The target is a DUF1902 domain-containing protein from Myxococcus.

Target sequence: MSTPNRSSLVHLSLQRALLGAIPSRLRAVTVRFDDTKVHFEAFFDGAIRDEDRETMSEVETELIADFPDDHEISHELIRLDPPALIPKDRAWVYYRQES

Starting nanobody, numbered sequentially along the chain: EVQLLESGGGEVQPGGSLRLSCAASGFTISDYMMSWYRQAPGKQREWVSYIRKSGKIHYAESVKGRFTISRDNAKNTLYLQMSSLRAEDTAVYYCAKVETIPISPNRYTFKRVWGQGTLVTVKP

Predicted complex (target, then binder):
């Protein structure tokens, strides 16, 4: 028997939370989750600004509203300048067009 | 000391209305995301509504159009106006302060501080 929408719920919730919250310097957002935890990572091109910290905190609070209170929601901000590659061992929710 | 004190619960007939209040002390409610949750007998606690620092508001689909969240910053009080109440709205209603906190440089999680709850009973 499948768990029909766990991955879809997590991805859609985070994609919705990111609407209007993506600056040009954000390279990618990835997510990892289990039955009670959701963790997203935001990868930035260049120095992470205080505005970026506030914006990603708002994304987290949007995400919190979509899950039961027994969930742990967290995030991390990571500077990873091109040409360094975004880790492939995670689910990608957003990826900036890069040449 | 951070405290949240809910009030305004009680018995009401189907189709009736109640206004819940959550008086906050130890912090300024407009500086944080504030939320309402509820827990029906034998169920998990579920989210009802939130209001962000900016004033942005969201509702759970089951209450949309019937419940209105608001805050009075001068009284440091969060409200939930409930109308068109149904039997399935019977629950203990909780107010929560929600904030994102750092757990290490560039890594964050959230923290909730709960009130004690106020019981709403919608009689048949």
């Amino acid at each position: 028997m499948s768990t029909p929408n766990r991955s879809s719920l997590v991805h859609l919730s985070l994609q919705r939370a990111l609407l209007g919250a993506i600056p040009s310097r954000l390279r990618a957002v990835t997510v990892r989750f289990d039955d009670t935890k959701v963790h997203f990572e935001a990868f930035f091109d260049g120095a992470i600004r205080d505005e970026d910290r506030e914006t990603m905190s708002e994304v987290e609070t949007e995400l919190i509203a979509d899950f039961p209170d027994d969930h742990e929601i967290s995030h991390e901000l990571i500077r990873l300048d091109p040409p360094a590659l975004i880790p492939k061992d995670r689910a990608w929710v957003y990826y900036r067009q890069e040449s | 000391e951070v405290q949240l004190l809910e009030s305004g619960g009680g018995e009401v007939q189907p189709g009736g209305s109640l206004r819940l209040s959550c008086a906050a002390s130890g912090f300024t409610i407009s500086d944080y995301m504030m939320s309402w949750y509820r827990q029906a007998p034998g169920k998990q606690r579920e989210w009802v509504s939130y209001i962000r620092k900016s004033g942005k508001i969201h509702y759970a689909e089951s209450v949309k159009g019937r419940f209105t969240i608001s805050r009075d910053n001068a009284k440091n009080t969060l409200y939930l106006q409930m109308s068109s109440l149904r039997a399935e709205d019977t629950a203990v209603y909780y107010c929560a302060k929600v904030e994102t906190i750092p757990i290490s440089p560039n890594r964050y999680t959230f923290k909730r501080v709960w009130g004690q709850g106020t019981l709403v009973t919608v009689k048949p």

Every structure and outcome here is a computed prediction, and nothing has been measured.

## Mutant 1: Met33

We begin by swapping the binder's Met33 to Ala in CDR1, where the methionine rests against target Thr61. The mutant is predicted to bind about as well as the starting design, which remains our template, the best design so far. Alanine only grazes Thr61, but binder Tyr50 now reaches it and may compensate.

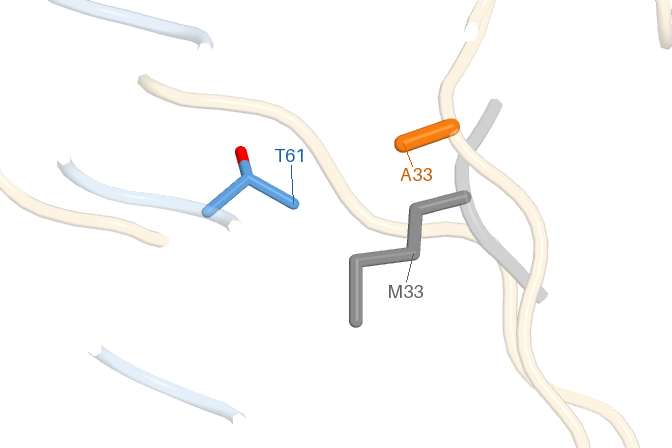
Met33 to Ala beside target Thr61, with the old side chain gray, the new one orange and the target blue. In every panel, a dashed line is a polar contact in that particular model; the discussion ignores those that don't recur across predictions.

## Mutant 2: Tyr50

Next we swap Tyr50 to Asn in CDR2. The tyrosine lies against target Glu62 and Ala65 and hydrogen-bonds to the glutamate. This mutant underperforms in silico. Asparagine makes no lasting contact, probably because it is too short, and binder Asn106 also loses its hydrogen bond to target Arg53.

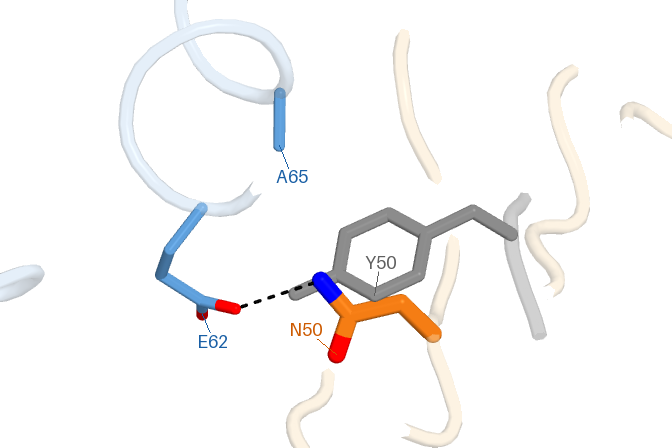
Tyr50 to Asn, with target Glu62 and Ala65.

## Mutant 3: Asn106

In CDR3 we try Asn106 to Gln. The asparagine hydrogen-bonds to target Arg53 and sits against target Leu77, pairing backbones with it. The mutant comes out behind in the prediction. The binder docks differently, with Gln106 touching and pairing with target Arg79 instead. An extra methylene may be more than the original arrangement can accommodate.

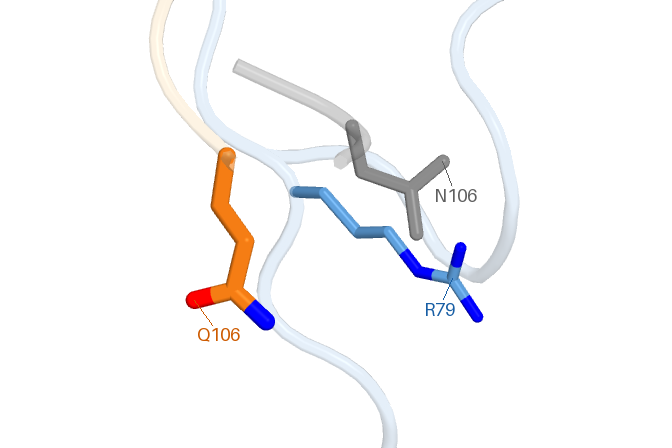
Asn106 to Gln near target Arg79, with the old binder laid onto the new pose.

## Mutant 4: Thr100, Tyr108, Phe110

Now we combine Thr100 to Arg, Tyr108 to Leu and Phe110 to Leu, all in CDR3. The threonine touches target Ser57 and hydrogen-bonds to Glu60 on the same helix. The tyrosine covers target His75 and Leu77, pairing backbones with His75, while the phenylalanine contacts target Ile64, Glu72 and Ile73.

The mutant is predicted to bind far worse. No reliable docking emerges, so we cannot read new contacts or blame any one swap.

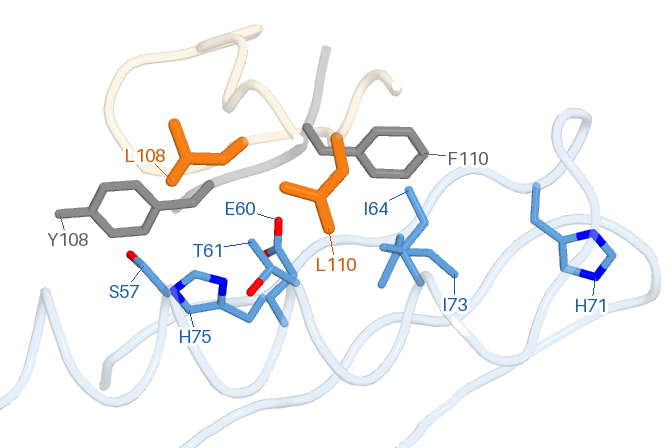
Phe110 to Leu and Tyr108 to Leu, with target residues including Ile64, Ile73 and His75.

## Mutant 5: Met33

Returning to the methionine on target Thr61, we swap Met33 to Ser. The prediction comes out about level with the template. Serine keeps that contact, though binder Phe110 loses target Glu72. Together with the alanine result, this suggests that position 33 needs little bulk.

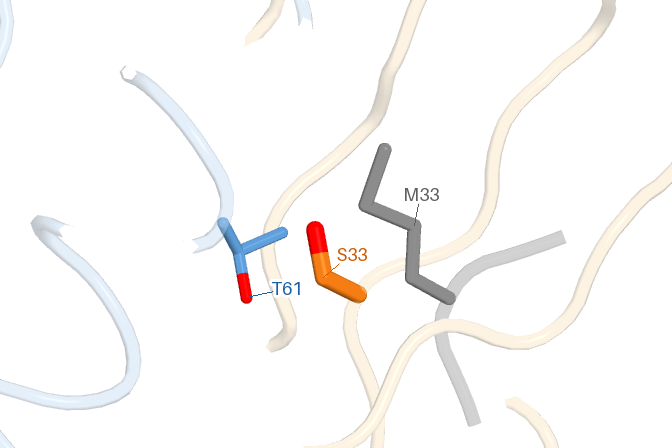
Met33 to Ser beside target Thr61.

## Mutant 6: His58, Thr100, Thr109

Here the swaps are His58 to Lys, Thr100 to Ser and Thr109 to Pro. His58, in CDR2, brushes target Arg16 and Glu62, and Thr100 meets target Ser57 and Glu60. Thr109 touches target Ser74 and hydrogen-bonds to the backbone of target Ile73.

In silico, the mutant underperforms by a wide margin, and its placement is uncertain. Proline lacks a backbone NH and could disturb pairing along the target's strand, but its effect is not isolated.

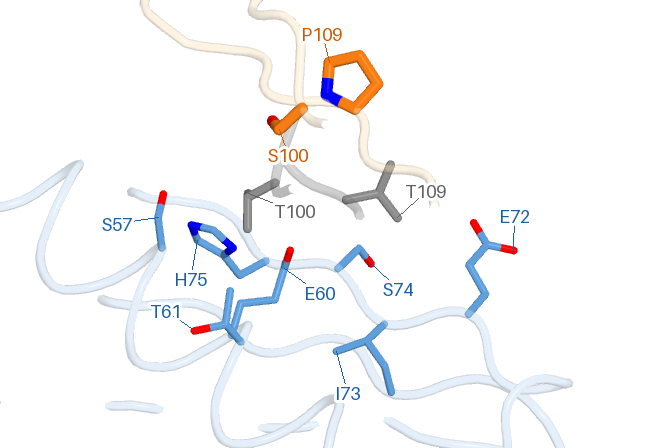
Thr100 to Ser and Thr109 to Pro, laid onto the template's pose near target Ser57, Glu60, Ile73 and Ser74.

## Mutant 7: Arg107

We swap Arg107 to His, at a CDR3 position that leans on target His39 and Glu76. Predicted binding is essentially unchanged. Histidine touches both partners too, so a full positive charge seems unnecessary here.

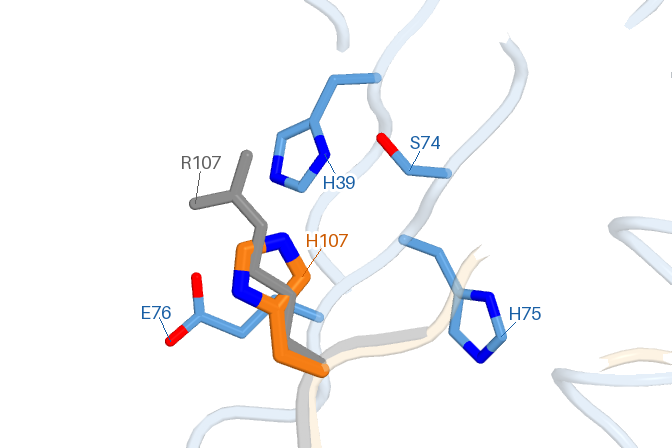
Arg107 to His, with target His39, Ser74, His75 and Glu76.

## Mutant 8: Thr100

Take Thr100 to Leu, replacing the residue that touches target Ser57 and hydrogen-bonds to target Glu60. This mutant is predicted to bind worse. Leucine contacts both but makes no hydrogen bond, and binder Phe110 slips off target Glu72. A hydrocarbon side chain probably suits this polar spot poorly.

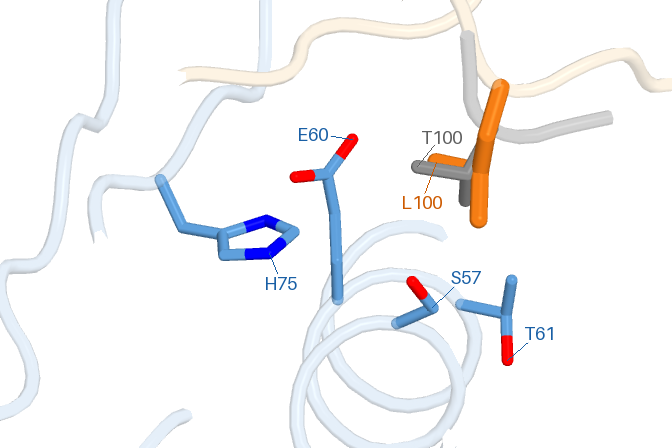
Thr100 to Leu, with target Ser57, Glu60, Thr61 and His75.

## Mutant 9: Arg107, Tyr108, Thr109

Three neighbours change together: Arg107 to Met, Tyr108 to Ser and Thr109 to Gln. The originals follow the target's strand from Ile73 to Leu77, and the arginine also reaches target His39. The mutant comes out far behind in the prediction, without a dependable binding mode. Losing the tyrosine ring is a plausible cause, though the other swaps may contribute.

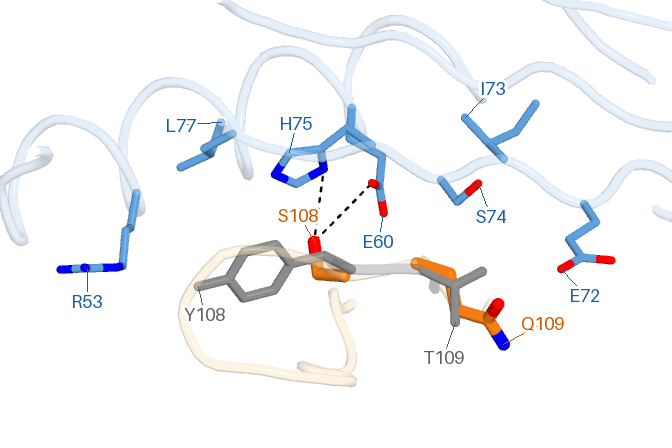
Tyr108 to Ser and Thr109 to Gln, with target residues including Ile73, Ser74, His75 and Leu77.

## Mutant 10: Arg107

Now we swap Arg107 to Lys, again opposite target His39 and Glu76. Mutant and template perform about equally in silico. Lysine keeps both contacts, as histidine did, which suggests a fairly tolerant position.

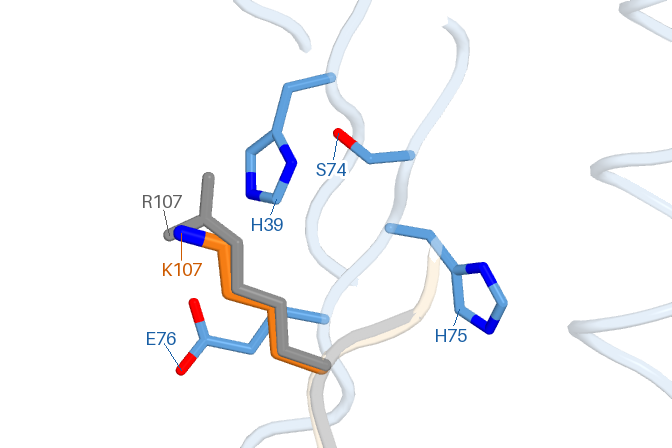
Arg107 to Lys, with target His39, Ser74, His75 and Glu76.

## Mutant 11: Tyr50, Lys56, Thr100

This mutant joins Tyr50 to His, Lys56 to Val and Thr100 to Glu. The tyrosine engages target Glu62 and Ala65, the CDR2 lysine has no consistent partner, and the threonine meets target Ser57 and Glu60.

The combination underperforms in silico. His50 only skims target Thr61, Val56 only skims target Glu58, and binder Phe110 loses target Glu72. Glu100 hydrogen-bonds to target Ser57 but brings its negative charge close to target Glu60. Both that repulsion and the missing tyrosine could matter.

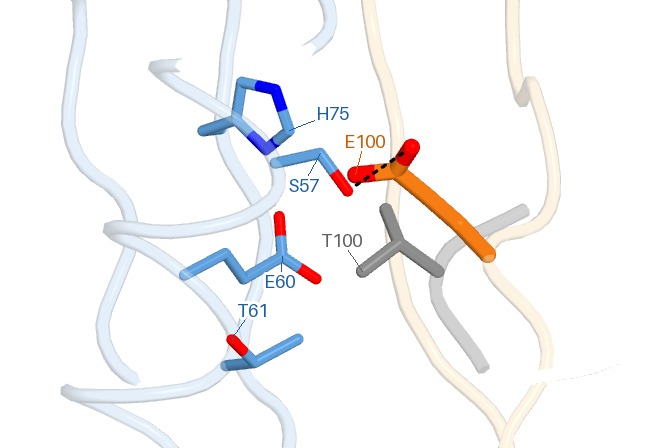
Thr100 to Glu, with target Ser57, Glu60, Thr61 and His75.

## Mutant 12: Thr100

We try Thr100 to Ala alone, at the contact with target Ser57 and Glu60. The prediction puts it behind the template. Alanine holds neither partner. Since a larger and a smaller nonpolar residue both lose ground, threonine's hydroxyl and compact shape probably help.

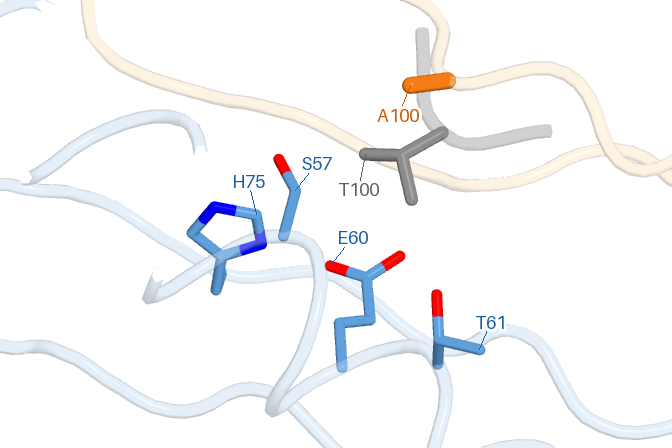
Thr100 to Ala, with target Ser57, Glu60, Thr61 and His75.

## Mutant 13: Thr100, Arg107, Tyr108

Next come Thr100 to Ala, Arg107 to Lys and Tyr108 to Leu. On the target, the threonine touches Ser57 and Glu60, the arginine His39 and Glu76, and the tyrosine His75 and Leu77.

This mutant is predicted to bind far worse and cannot be placed with confidence. Alone, the alanine cost less and the lysine was neutral, so suspicion falls on losing Tyr108, although the swaps may compound one another.

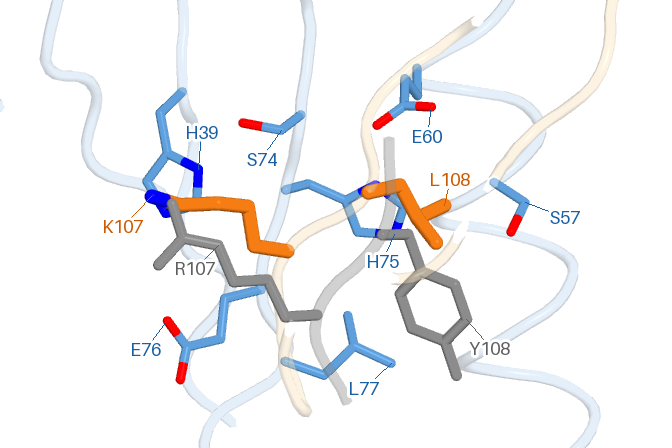
Tyr108 to Leu and Arg107 to Lys, laid onto the template's pose near target His39, His75, Glu76 and Leu77.

## Mutant 14: Arg52

Still working from the starting design, we swap Arg52 to Leu in CDR2. The arginine lies along target Glu58 and forms salt bridges with it and with target Glu62. The mutant outperforms the template in silico by a large margin and becomes the new template.

Leucine settles against Glu62, as does binder Lys56. Target Arg16 gains a hydrogen bond from binder Tyr50 and contact with binder His58, while binder Arg112 loses its close packing against target Asp69. Exposed salt bridges often repay little of the cost of shedding water, and the shorter leucine may let its neighbours fit the helix better.

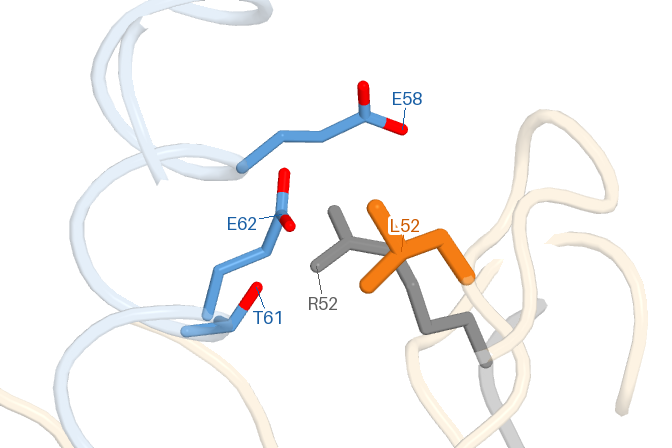
Arg52 to Leu, with target Glu58, Thr61 and Glu62.

## Mutant 15: Arg107, Tyr108, Arg112

With Leu52 in place, we swap Arg107 to Lys, Tyr108 to His and Arg112 to Phe. In this template Arg107 touches target Glu76, Tyr108 holds target His75 and Leu77, and Arg112, in CDR3, forms a salt bridge with target Asp69.

The mutant comes out far behind in the prediction, and the binder shifts. Lys107 moves to target Glu72 and Ser74, His108 hydrogen-bonds to target Glu60 and pairs backbones with target Ile73, and Phe112 meets target Ile64. Despite some new contacts elsewhere, binder Arg45 loses its salt bridge to Asp69, and binder Thr100 its hydrogen bond to target Ser57. Tyr108 and Arg112 may help keep the loop in register.

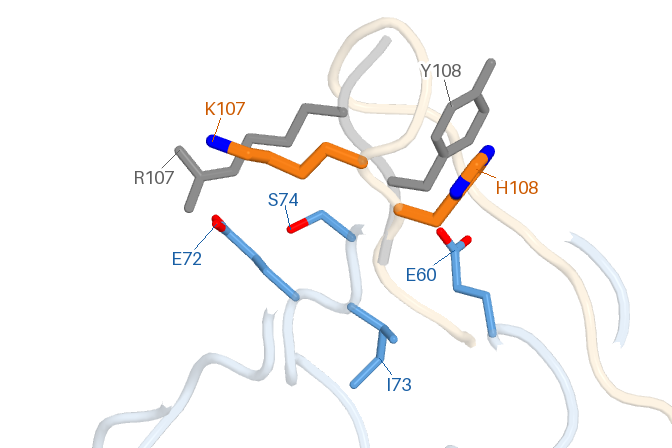
Tyr108 to His and Arg107 to Lys near target Glu60, Glu72, Ile73 and Ser74, with the old binder laid onto the new pose.

## Mutant 16: Ser30, Thr100, Asn106

We now try Ser30 to Gly, Thr100 to Ser and Asn106 to Asp. Ser30, in CDR1, has no regular partner. Thr100 now hydrogen-bonds to target Ser57 and touches target Glu60, while Asn106 engages target Arg53 and Leu77.

Predicted binding is worse. Gly30 stays unengaged, Ser100 keeps Ser57 but loses Glu60, and Asp106 keeps Leu77 while forming a salt bridge with Arg53. The missing threonine methyl or glycine's flexibility might be responsible, but the contacts do not settle it.

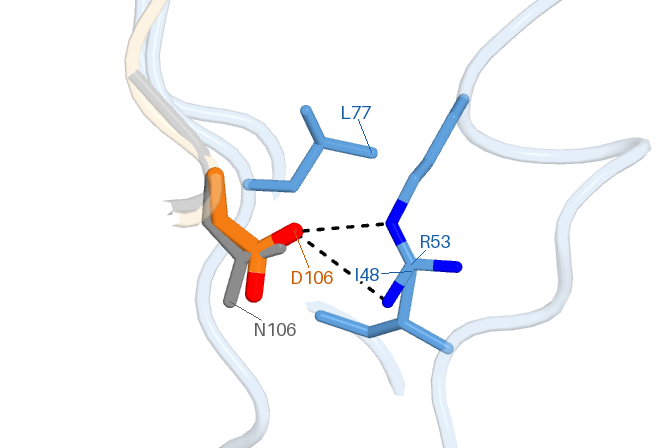
Asn106 to Asp, with target Ile48, Arg53 and Leu77.

## Mutant 17: Lys56, His58, Phe110

Here we swap Lys56 to Arg, His58 to Arg and Phe110 to Leu. The lysine forms a salt bridge with target Glu62, the histidine rests on target Arg16, and the phenylalanine contacts target Ile64 and Ile73. The mutant comes out far ahead in the prediction, so all three swaps join Leu52 in the template.

Arg56 keeps the bridge to Glu62. Arg58 touches target Ala65 and bridges to target Asp66, despite lying against the like-charged Arg16. Leu110 nestles among target Glu60, Thr61, Ile64 and Ile73, and its backbone hydrogen-bonds to Glu60 and to the backbone of Ile73. Elsewhere in the binder, Met33 and Gln44 gain contacts while Tyr50 and Tyr108 shed some. Leucine may let the loop sit closer, and the new salt bridge may help, but no swap can claim the credit alone.

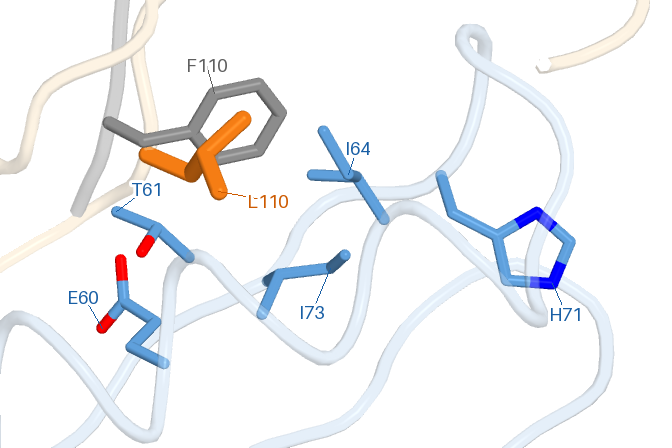
Phe110 to Leu, with target Glu60, Thr61, Ile64, His71 and Ile73.

## Mutant 18: Leu52, Lys53, Leu110

The binder's swaps are now Leu52 to Arg, Lys53 to Arg and Leu110 to Thr. Leu52 rests on target Glu58 and Glu62, Lys53 forms a salt bridge with target Glu54, and Leu110 sits among target Glu60, Thr61, Ile64 and Ile73.

This mutant underperforms heavily in silico. Arg52 bridges to Glu62, but the binder's new Arg53 scarcely reaches Glu54 or Glu58. Thr110 keeps the backbone bonds and adds a hydrogen bond to Glu60, yet of leucine's packing partners it retains only Ile64. Restoring Arg52 reverses an earlier gain and probably explains part of the drop. The lost bridge and thinner packing may add to it.

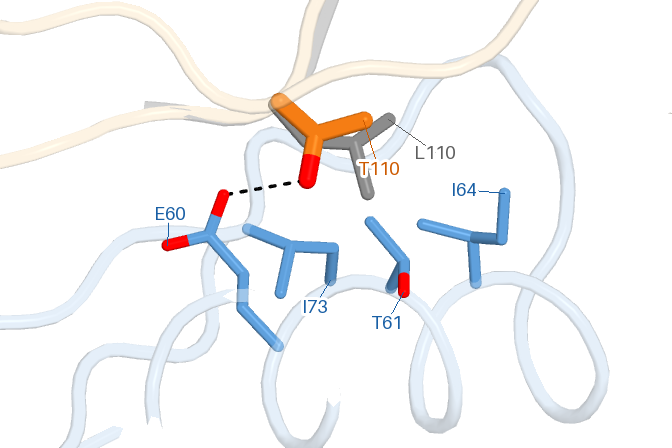
Leu110 to Thr, with target Glu60, Thr61, Ile64 and Ile73.

## Mutant 19: Leu52, Arg58, Arg112

We swap Leu52 to Ile, Arg58 to Gln and Arg112 to Lys. On the target, Leu52 touches Glu58 and Glu62, Arg58 meets Arg16, Ala65 and Asp66, and Arg112 lies against Asp69.

The prediction is roughly a tie, so the template stays. Isoleucine keeps leucine's partners, Gln58 gives up the Asp66 bridge and only brushes Arg16, and Lys112 forms a salt bridge with Asp69. Gains and losses may cancel, or the Asp66 bridge may matter little.

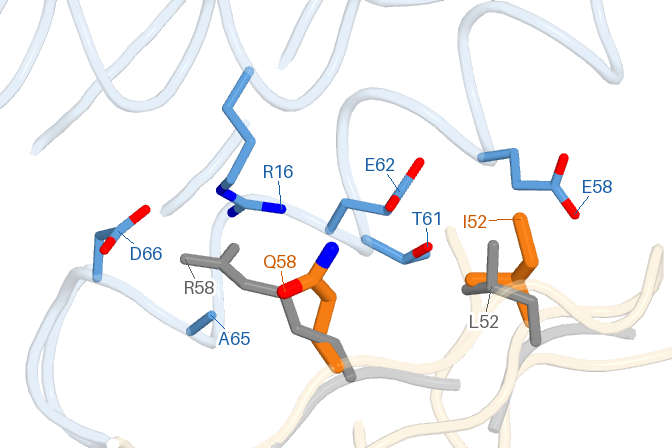
Leu52 to Ile and Arg58 to Gln, with target residues including Arg16, Glu58, Glu62 and Asp66.

## What this target wants

The best design is mutant 17, which carries Arg52 to Leu, Lys56 to Arg, His58 to Arg and Phe110 to Leu. It is predicted to bind far better than the start, with a confidently modelled interface.

Final sequence: EVQLLESGGGEVQPGGSLRLSCAASGFTISDYMMSWYRQAPGKQREWVSYILKSGRIRYAESVKGRFTISRDNAKNTLYLQMSSLRAEDTAVYYCAKVETIPISPNRYTLKRVWGQGTLVTVKP

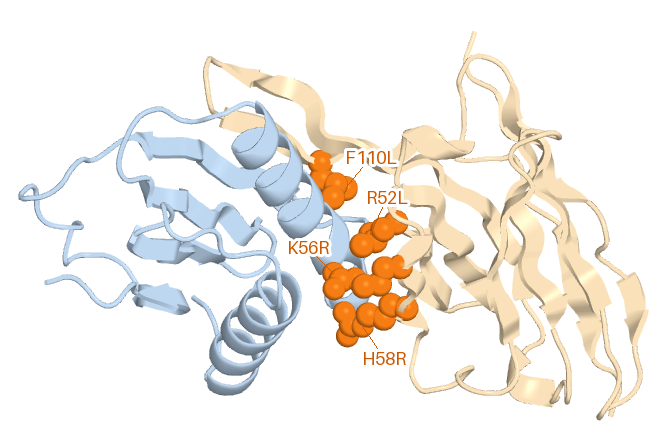
The final complex, with the target pale blue, the binder pale orange and the side chains that differ from the start as orange spheres.

The predictions favor a CDR3 that runs along the target's strand, with binder Asn106, Tyr108 and Leu110 pairing backbones with target Leu77, His75 and Ile73. They favor keeping asparagine at 106 and the small, polar threonine at 100, beside target Ser57 and Glu60. Tyrosine at 108 and a hydrophobic leucine at 110 also appear preferred, though that evidence comes from combined swaps.

Against the target's acidic helix, the predictions favor tyrosine at binder position 50 and an aliphatic residue at 52, the clearest single gain. Positive binder residues surround them: Lys53 meets target Glu54, Arg56 meets target Glu62, and framework Arg45 meets Asp69 in the target's adjoining loop. Binder positions 33 and 107 look tolerant, and arginine at 58 seems replaceable.

What the predictions discourage is arginine at 52, a short side chain at 50, a nonpolar one at 100 and a longer one at 106. They also warn against disturbing Tyr108 or Thr109, since every combination that changes either is predicted to bind far worse.